The target is the ubiquitin-like domain of mouse ubiquitin-associated domain-containing protein 1.

Target sequence: LRLHICAADGAEWLEEATEDTSVEKLKESCLKHGAHGSLEDPKNVTHHKLIHAASERVLSDSKTILEENIQDQDVLLLIKKRVPS

Starting minibinder: SNRIREIRRKFENAAERKGVPPEARRRLRRRLERILREIARELRRMERSGDYDGILIYKAIVNHGGYTYTIYIAVEGYGAVVNIQPTPQ

A model of the two together, with the target as the first chain:
Amino acid sequence: LRLHICAADGAEWLEEATEDTSVEKLKESCLKHGAHGSLEDPKNVTHHKLIHAASERVLSDSKTILEENIQDQDVLLLIKKRVPS
Amino acid sequence: SNRIREIRRKFENAAERKGVPPEARRRLRRRLERILREIARELRRMERSGDYDGILIYKAIVNHGGYTYTIYIAVEGYGAVVNIQPTPQ
């Protein structure tokens, strides 16, 4: 599957995934892209959320692409979660 | 507010990048303004309650010239995402 990622800074790119890819793993790939191929913080995944645009749902980290019913070419929005104080 | 202006700017940039025709853009802008009023209300509610953990997600659709133009908006914490997706009918 190729998924369209749209981040808050306006960046748009394609992420490749399989139906068995977890949302958590997909988020890791997205964050690696946004940091120009490097991961700033291994725990940064929990500070971001992926949203399935068509269904207006926040995706669950523990579920797979198939379990979340994500289709090829779907749009996912990447947004930073408010950091707890 | 700054958040509302940011969302408007992102909308105009997205509409330009995606080549949204002027008529469809005007219709989407009307939808956007309704959404922005809801966003403002929800942000005020969050400020009163002190709970900013939620994510506000909105969608609107305009059909024009053989295409469906869908705007997606997500707002939470200190960020907002605006995306426009043109899809052939």

All structures and binding outcomes here are computed predictions, and none has been tested by experiment.

## Step 1

What do the binder mutations Val75Ile and Val81Ala do to the strength of the complex?

Prediction: They weaken it greatly. In the starting design, binder Val81, on strand 3, rests against target Cys6, Ala7, Ala8, Leu77 and Ile79, while binder Val75, on strand 2, only grazes Ile79. The variant cannot be placed reliably on the target. Alanine may underfill this nonpolar patch, but either mutation could be responsible. Both are dropped.

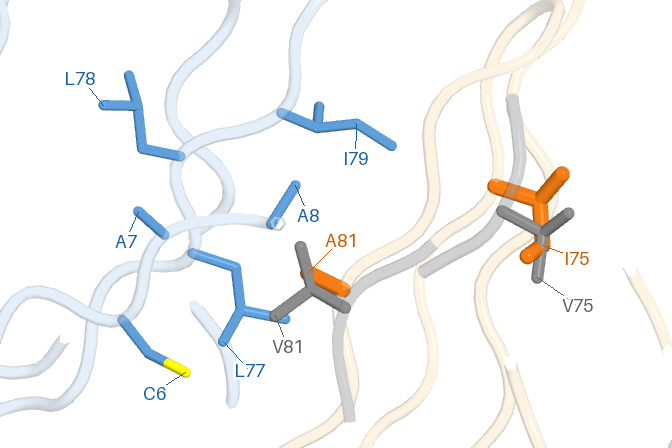
Val81Ala and Val75Ile near target Cys6, Leu77 and Ile79, with old side chains gray, new ones orange and target residues blue. Throughout, dashed lines are the polar contacts of just the one model drawn; only those that persist from model to model count as bonds in the text.

## Step 2

Do Ile55Glu and Ala74Tyr leave the target bound more firmly than the best design so far does?

Prediction: No, less firmly. Binder Ile55, in a loop, leans on target Lys49, and Ala74, on strand 2, skims target Ile51, Leu77 and Ile79. No dependable arrangement emerges for the variant, so it is unclear whether the charge or the bulk is at fault. Neither is kept.

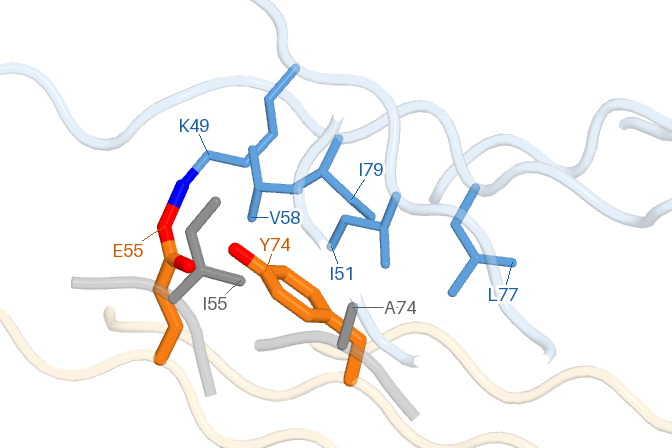
Ala74Tyr and Ile55Glu near target Lys49, Ile51, Leu77 and Ile79.

## Step 3

Would Tyr58Leu be considered an affinity-maturing change?

Prediction: No, affinity stays flat. On strand 1, leucine gives up tyrosine's faint contact with target Glu56. Nearby gains and losses may cancel: for example, binder Glu76 gains a salt bridge to target Lys49, while binder Lys59 loses its hydrogen bond to target Ala54. Tyrosine stays.

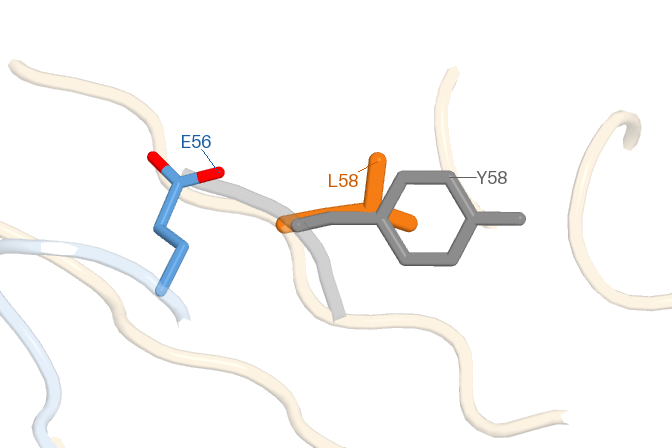
Tyr58Leu beside target Glu56.

## Step 4

Is Tyr58Phe affinity-enhancing, affinity-reducing or affinity-neutral?

Prediction: Affinity-neutral. The ring brushes target Glu56 with or without its hydroxyl. Together with the leucine result, this suggests that position 58 contributes little. The mutation is not retained.

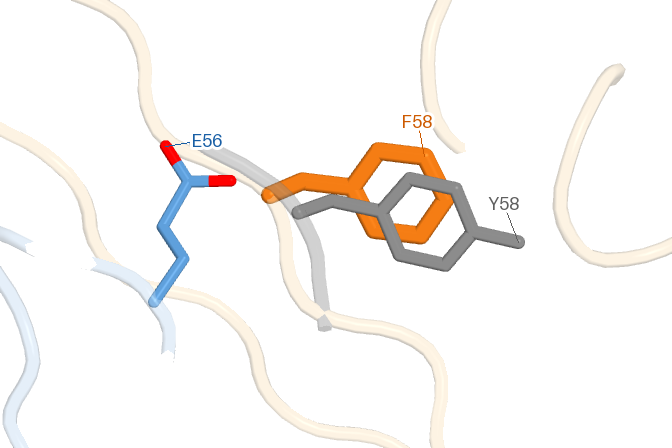
Tyr58Phe beside target Glu56.

## Step 5

What happens to binding of the target when the binder carries Val81Phe?

Prediction: Binding probably deteriorates. Valine fits against the target patch around Cys6 and Leu77, whereas the phenylalanine variant has no convincing placement. Both are hydrophobic, so size and shape probably matter here. Valine stays.

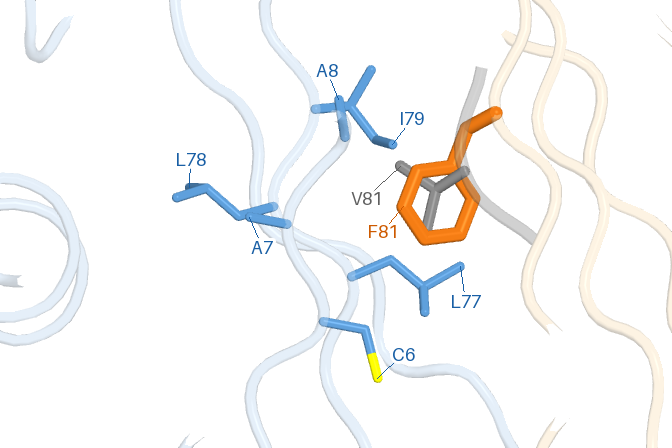
Val81Phe among target Cys6, Ala7, Ala8, Leu77 and Ile79.

## Step 6

After Asp53Trp, how well does this binder bind?

Prediction: Probably about as well as before. The loop aspartate has no lasting target contact, and even the much larger tryptophan only just reaches target Lys81. It is not kept.

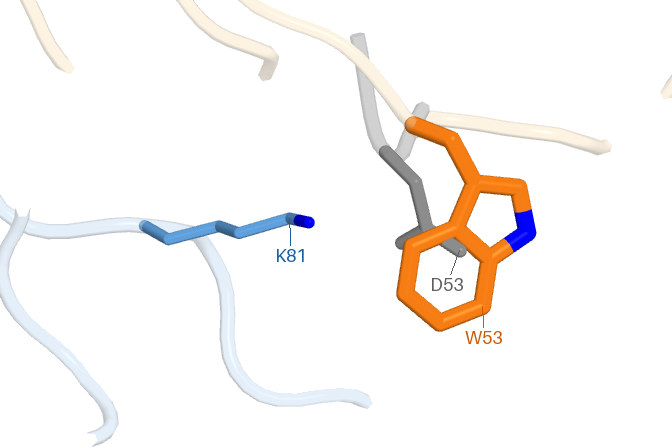
Asp53Trp near target Lys81.

## Step 7

What does Ile57Lys do to the strength of the complex?

Prediction: Nothing notable. Either residue on strand 1 lies against target Ile51 and Glu56. Lysine's hydrocarbon stem may stand in for isoleucine, and its charge forms no salt bridge. The starting design remains the best so far.

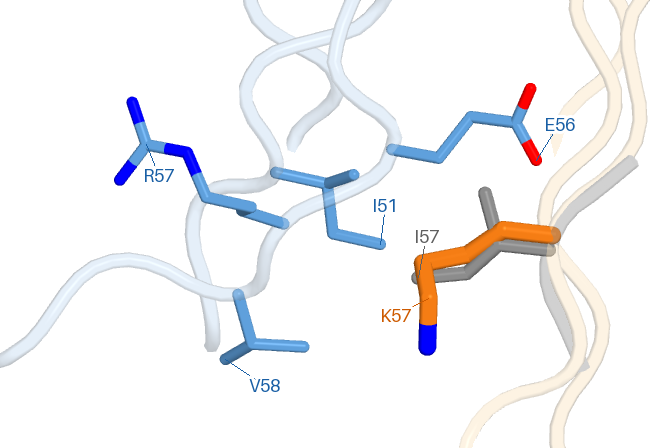
Ile57Lys near target Ile51, Glu56, Arg57 and Val58.

## Step 8

Do Lys59Glu and Glu76Asn leave the target held more firmly than the best design so far does?

Prediction: Yes, more firmly. On strand 1, Lys59 touches target Glu56 and hydrogen-bonds to the backbone of target Ala54. Glutamate loses that bond and puts a like charge near Glu56.

In the binder's loop, Glu76 contacts target Ile79 and Lys81 and bonds to the Arg82 backbone, whereas asparagine bonds to the backbone of target Lys80. Binder Tyr78 also gains contact with Lys81. Chemistry points to asparagine as the helpful change, though this pair alone cannot establish that. Both mutations are carried forward.

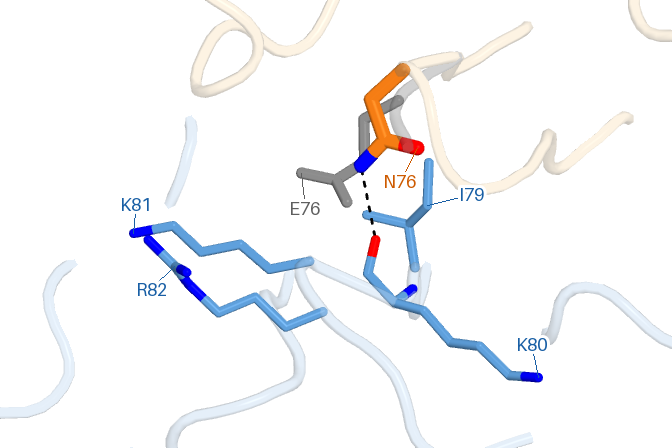
Glu76Asn beside target Ile79, Lys80, Lys81 and Arg82.

## Step 9

Would Asn76Gln count as an affinity-maturing change?

Prediction: No, it erodes affinity. Glutamine rests on target Lys81 instead of bonding to the Lys80 backbone, and binder Tyr78 loses its Lys81 contact. The extra methylene probably carries the amide out of position. Asparagine stays.

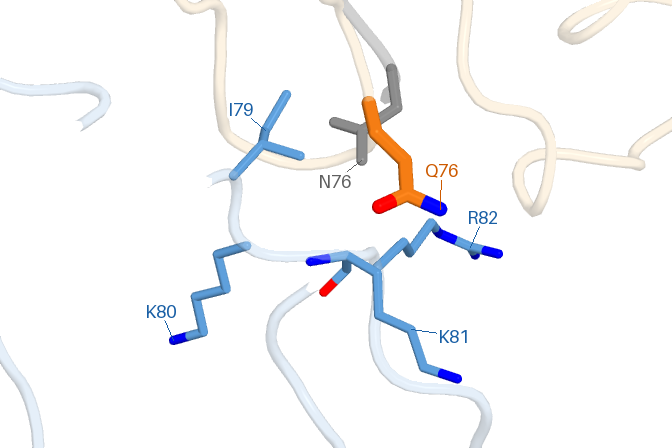
Asn76Gln beside target Lys80 and Lys81.

## Step 10

Is the pair Ile55Trp and Gln85Lys affinity-enhancing, affinity-reducing or affinity-neutral?

Prediction: Strongly affinity-reducing. Beforehand, binder Ile55 sits against target Lys49 and Val58, and Gln85, on strand 3, against target Val75. Afterwards, no trustworthy complex is modelled. Tryptophan may crowd the interface, but its effect cannot be separated from lysine's. Both are dropped.

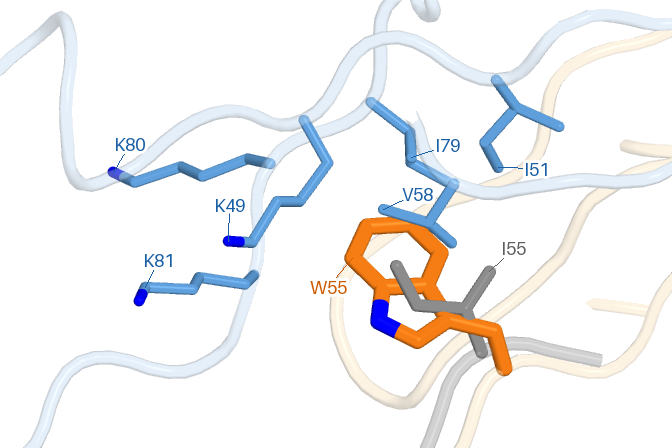
Ile55Trp near target Lys49, Ile51, Val58 and Ile79.

## Step 11

What happens to binding when the binder carries Glu59Lys?

Prediction: Binding probably improves, and by a lot. Restoring lysine removes the like charge beside target Glu56 and recovers both the contact with it and the hydrogen bond to the target's Ala54 backbone. Binder Ile57 also reaches target Arg57.

Lysine is kept. Glu76Asn is now the only difference from the start, which credits it with the gain in step 8.

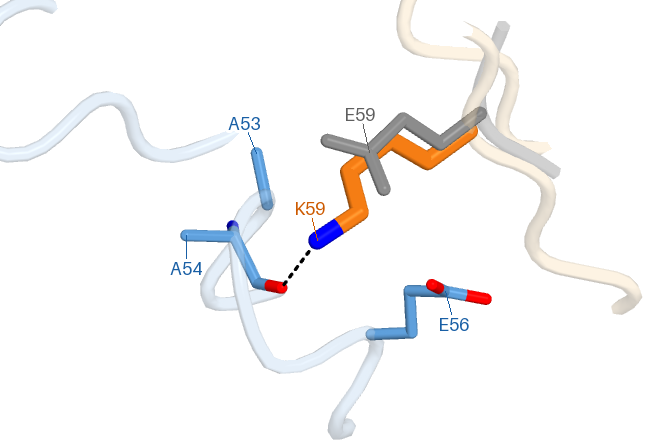
Glu59Lys near target Ala53, Ala54 and Glu56.

## Step 12

After Thr87Arg, how well does this binder bind?

Prediction: Probably better than before. Threonine, on strand 3, makes no persistent target contact. Arginine donates a hydrogen bond to the backbone of target Gln73, probably thanks to its longer reach, and binder Tyr72 gains contact with target Leu77. The mutation is kept.

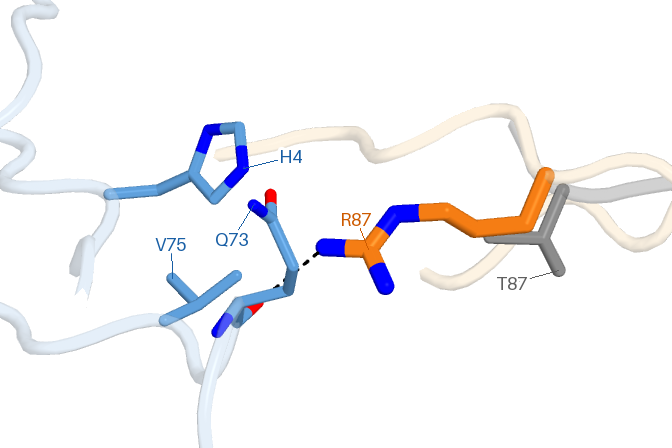
Thr87Arg near target His4, Gln73 and Val75.

## Step 13

What does Gly79Gln do to the strength of the complex?

Prediction: It strengthens it. The loop glycine hardly meets target Ile79. Glutamine settles against target Ala8, Ile79 and Lys80 and hydrogen-bonds to the Lys80 backbone, apparently filling unused space. Binder Ile55 also picks up target Ile51. Glutamine joins the best design so far.

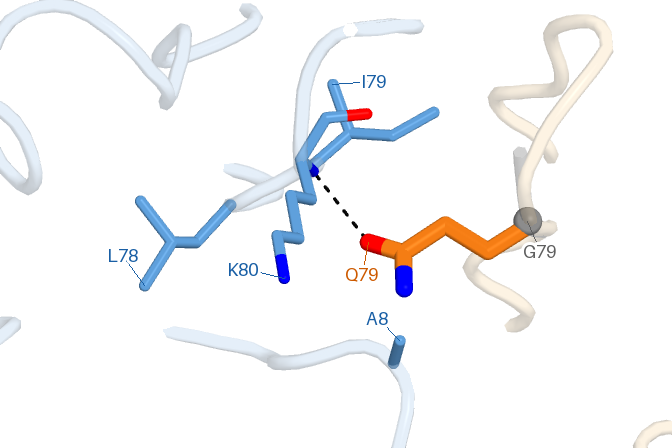
Gly79Gln among target Ala8, Ile79 and Lys80.

## Step 14

Does the binder mutation Val75Ile leave the target bound more firmly than the best design so far does?

Prediction: No, less firmly. Both side chains merely graze target Ile79, so direct contacts do not explain the decline, although binder Ile55 loses touch with target Ile51. This mutation may therefore share the blame in step 1. Valine stays.

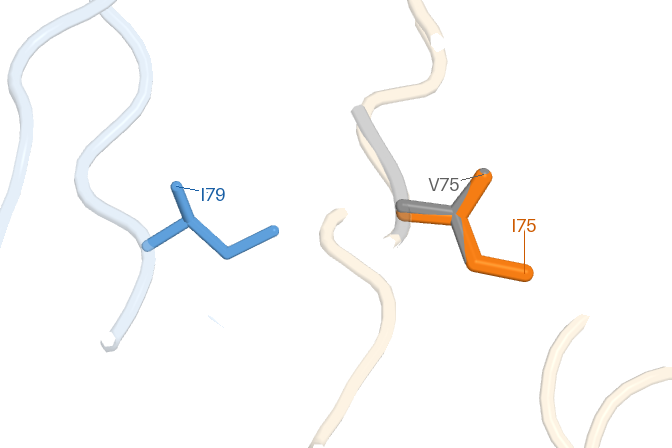
Val75Ile beside target Ile79.

## Step 15

Would Tyr52Lys be considered affinity-maturing?

Prediction: No, affinity stays flat. In this design, either loop residue has only marginal contact with target Arg82, so there seems little to gain or lose. Tyrosine is retained.

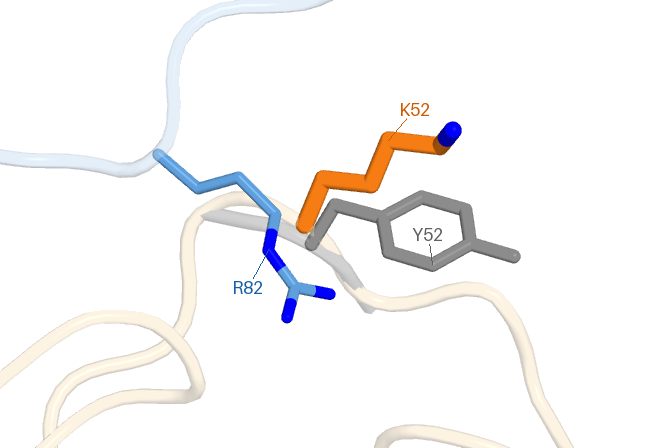
Tyr52Lys near target Arg82.

## Step 16

Is Gln85Phe affinity-enhancing, affinity-reducing or affinity-neutral?

Prediction: Affinity-neutral. Glutamine now hydrogen-bonds to target Glu12 as well as touching target Val75. Phenylalanine loses the bond but lies across target His4, Cys6, Glu12 and Val75, plausibly an even trade. Glutamine stays.

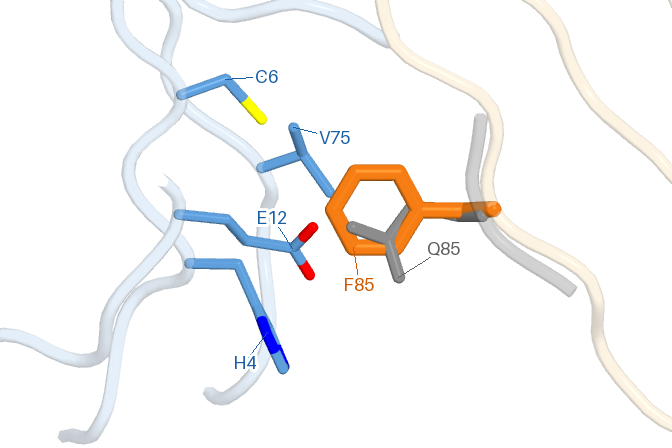
Gln85Phe near target His4, Cys6, Glu12 and Val75.

## Step 17

After Asp53Glu, how well does this binder bind?

Prediction: Probably about as well as before. Aspartate lightly brushes target Lys81, and glutamate holds no regular contact. As with tryptophan, this loop position seems too peripheral to matter. The mutation is not adopted.

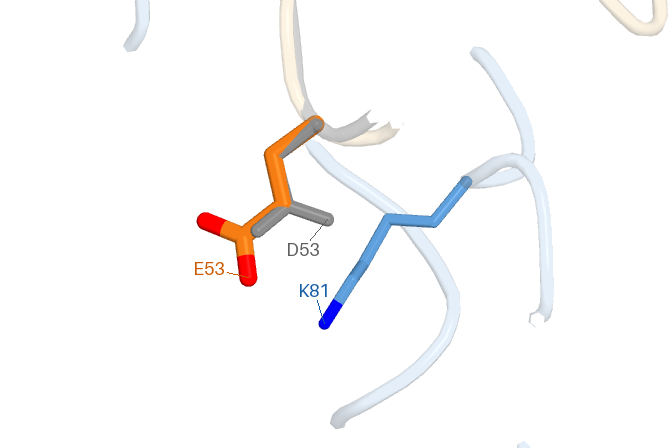
Asp53Glu near target Lys81.

## Which design ranks highest overall?

The design from step 13 does. It carries Glu76Asn, Gly79Gln and Thr87Arg, has a confidently modelled interface, and is predicted to bind far better than the start.

Final sequence: SNRIREIRRKFENAAERKGVPPEARRRLRRRLERILREIARELRRMERSGDYDGILIYKAIVNHGGYTYTIYIAVNGYQAVVNIQPRPQ

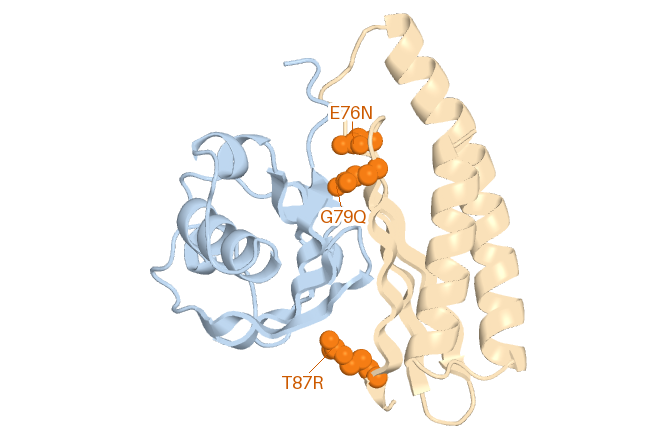
The whole final complex, with the target pale blue, the binder pale orange and side chains that differ from the start as orange spheres.

## What does this target want from a binder?

The predictions favor compact hydrophobic side chains on the target's nonpolar surface: binder Val81 against target Cys6, Ala7, Ala8, Leu77 and Ile79, and binder Ile55 against target Ile51, Val58 and Ile79. Binder Ile57, Tyr72 and Tyr78 extend the packing.

Around this core, they favor polar side chains of suitable length to reach the target's backbone. Binder Asn76 and Gln79 bond to target Lys80, Lys59 to target Ala54, and Arg87 to target Gln73. Binder Lys10 and Lys18, never varied, engage the target's Ala8 backbone and Glu12 side chain respectively.

The predictions disfavor a negative charge at binder position 59, phenylalanine at 81, glutamine or glutamate at 76, and isoleucine at 75. Replacing Ile55 also looks risky, though it is only changed alongside other mutations. The single mutations tried at 52, 53, 57, 58 and 85 make little predicted difference.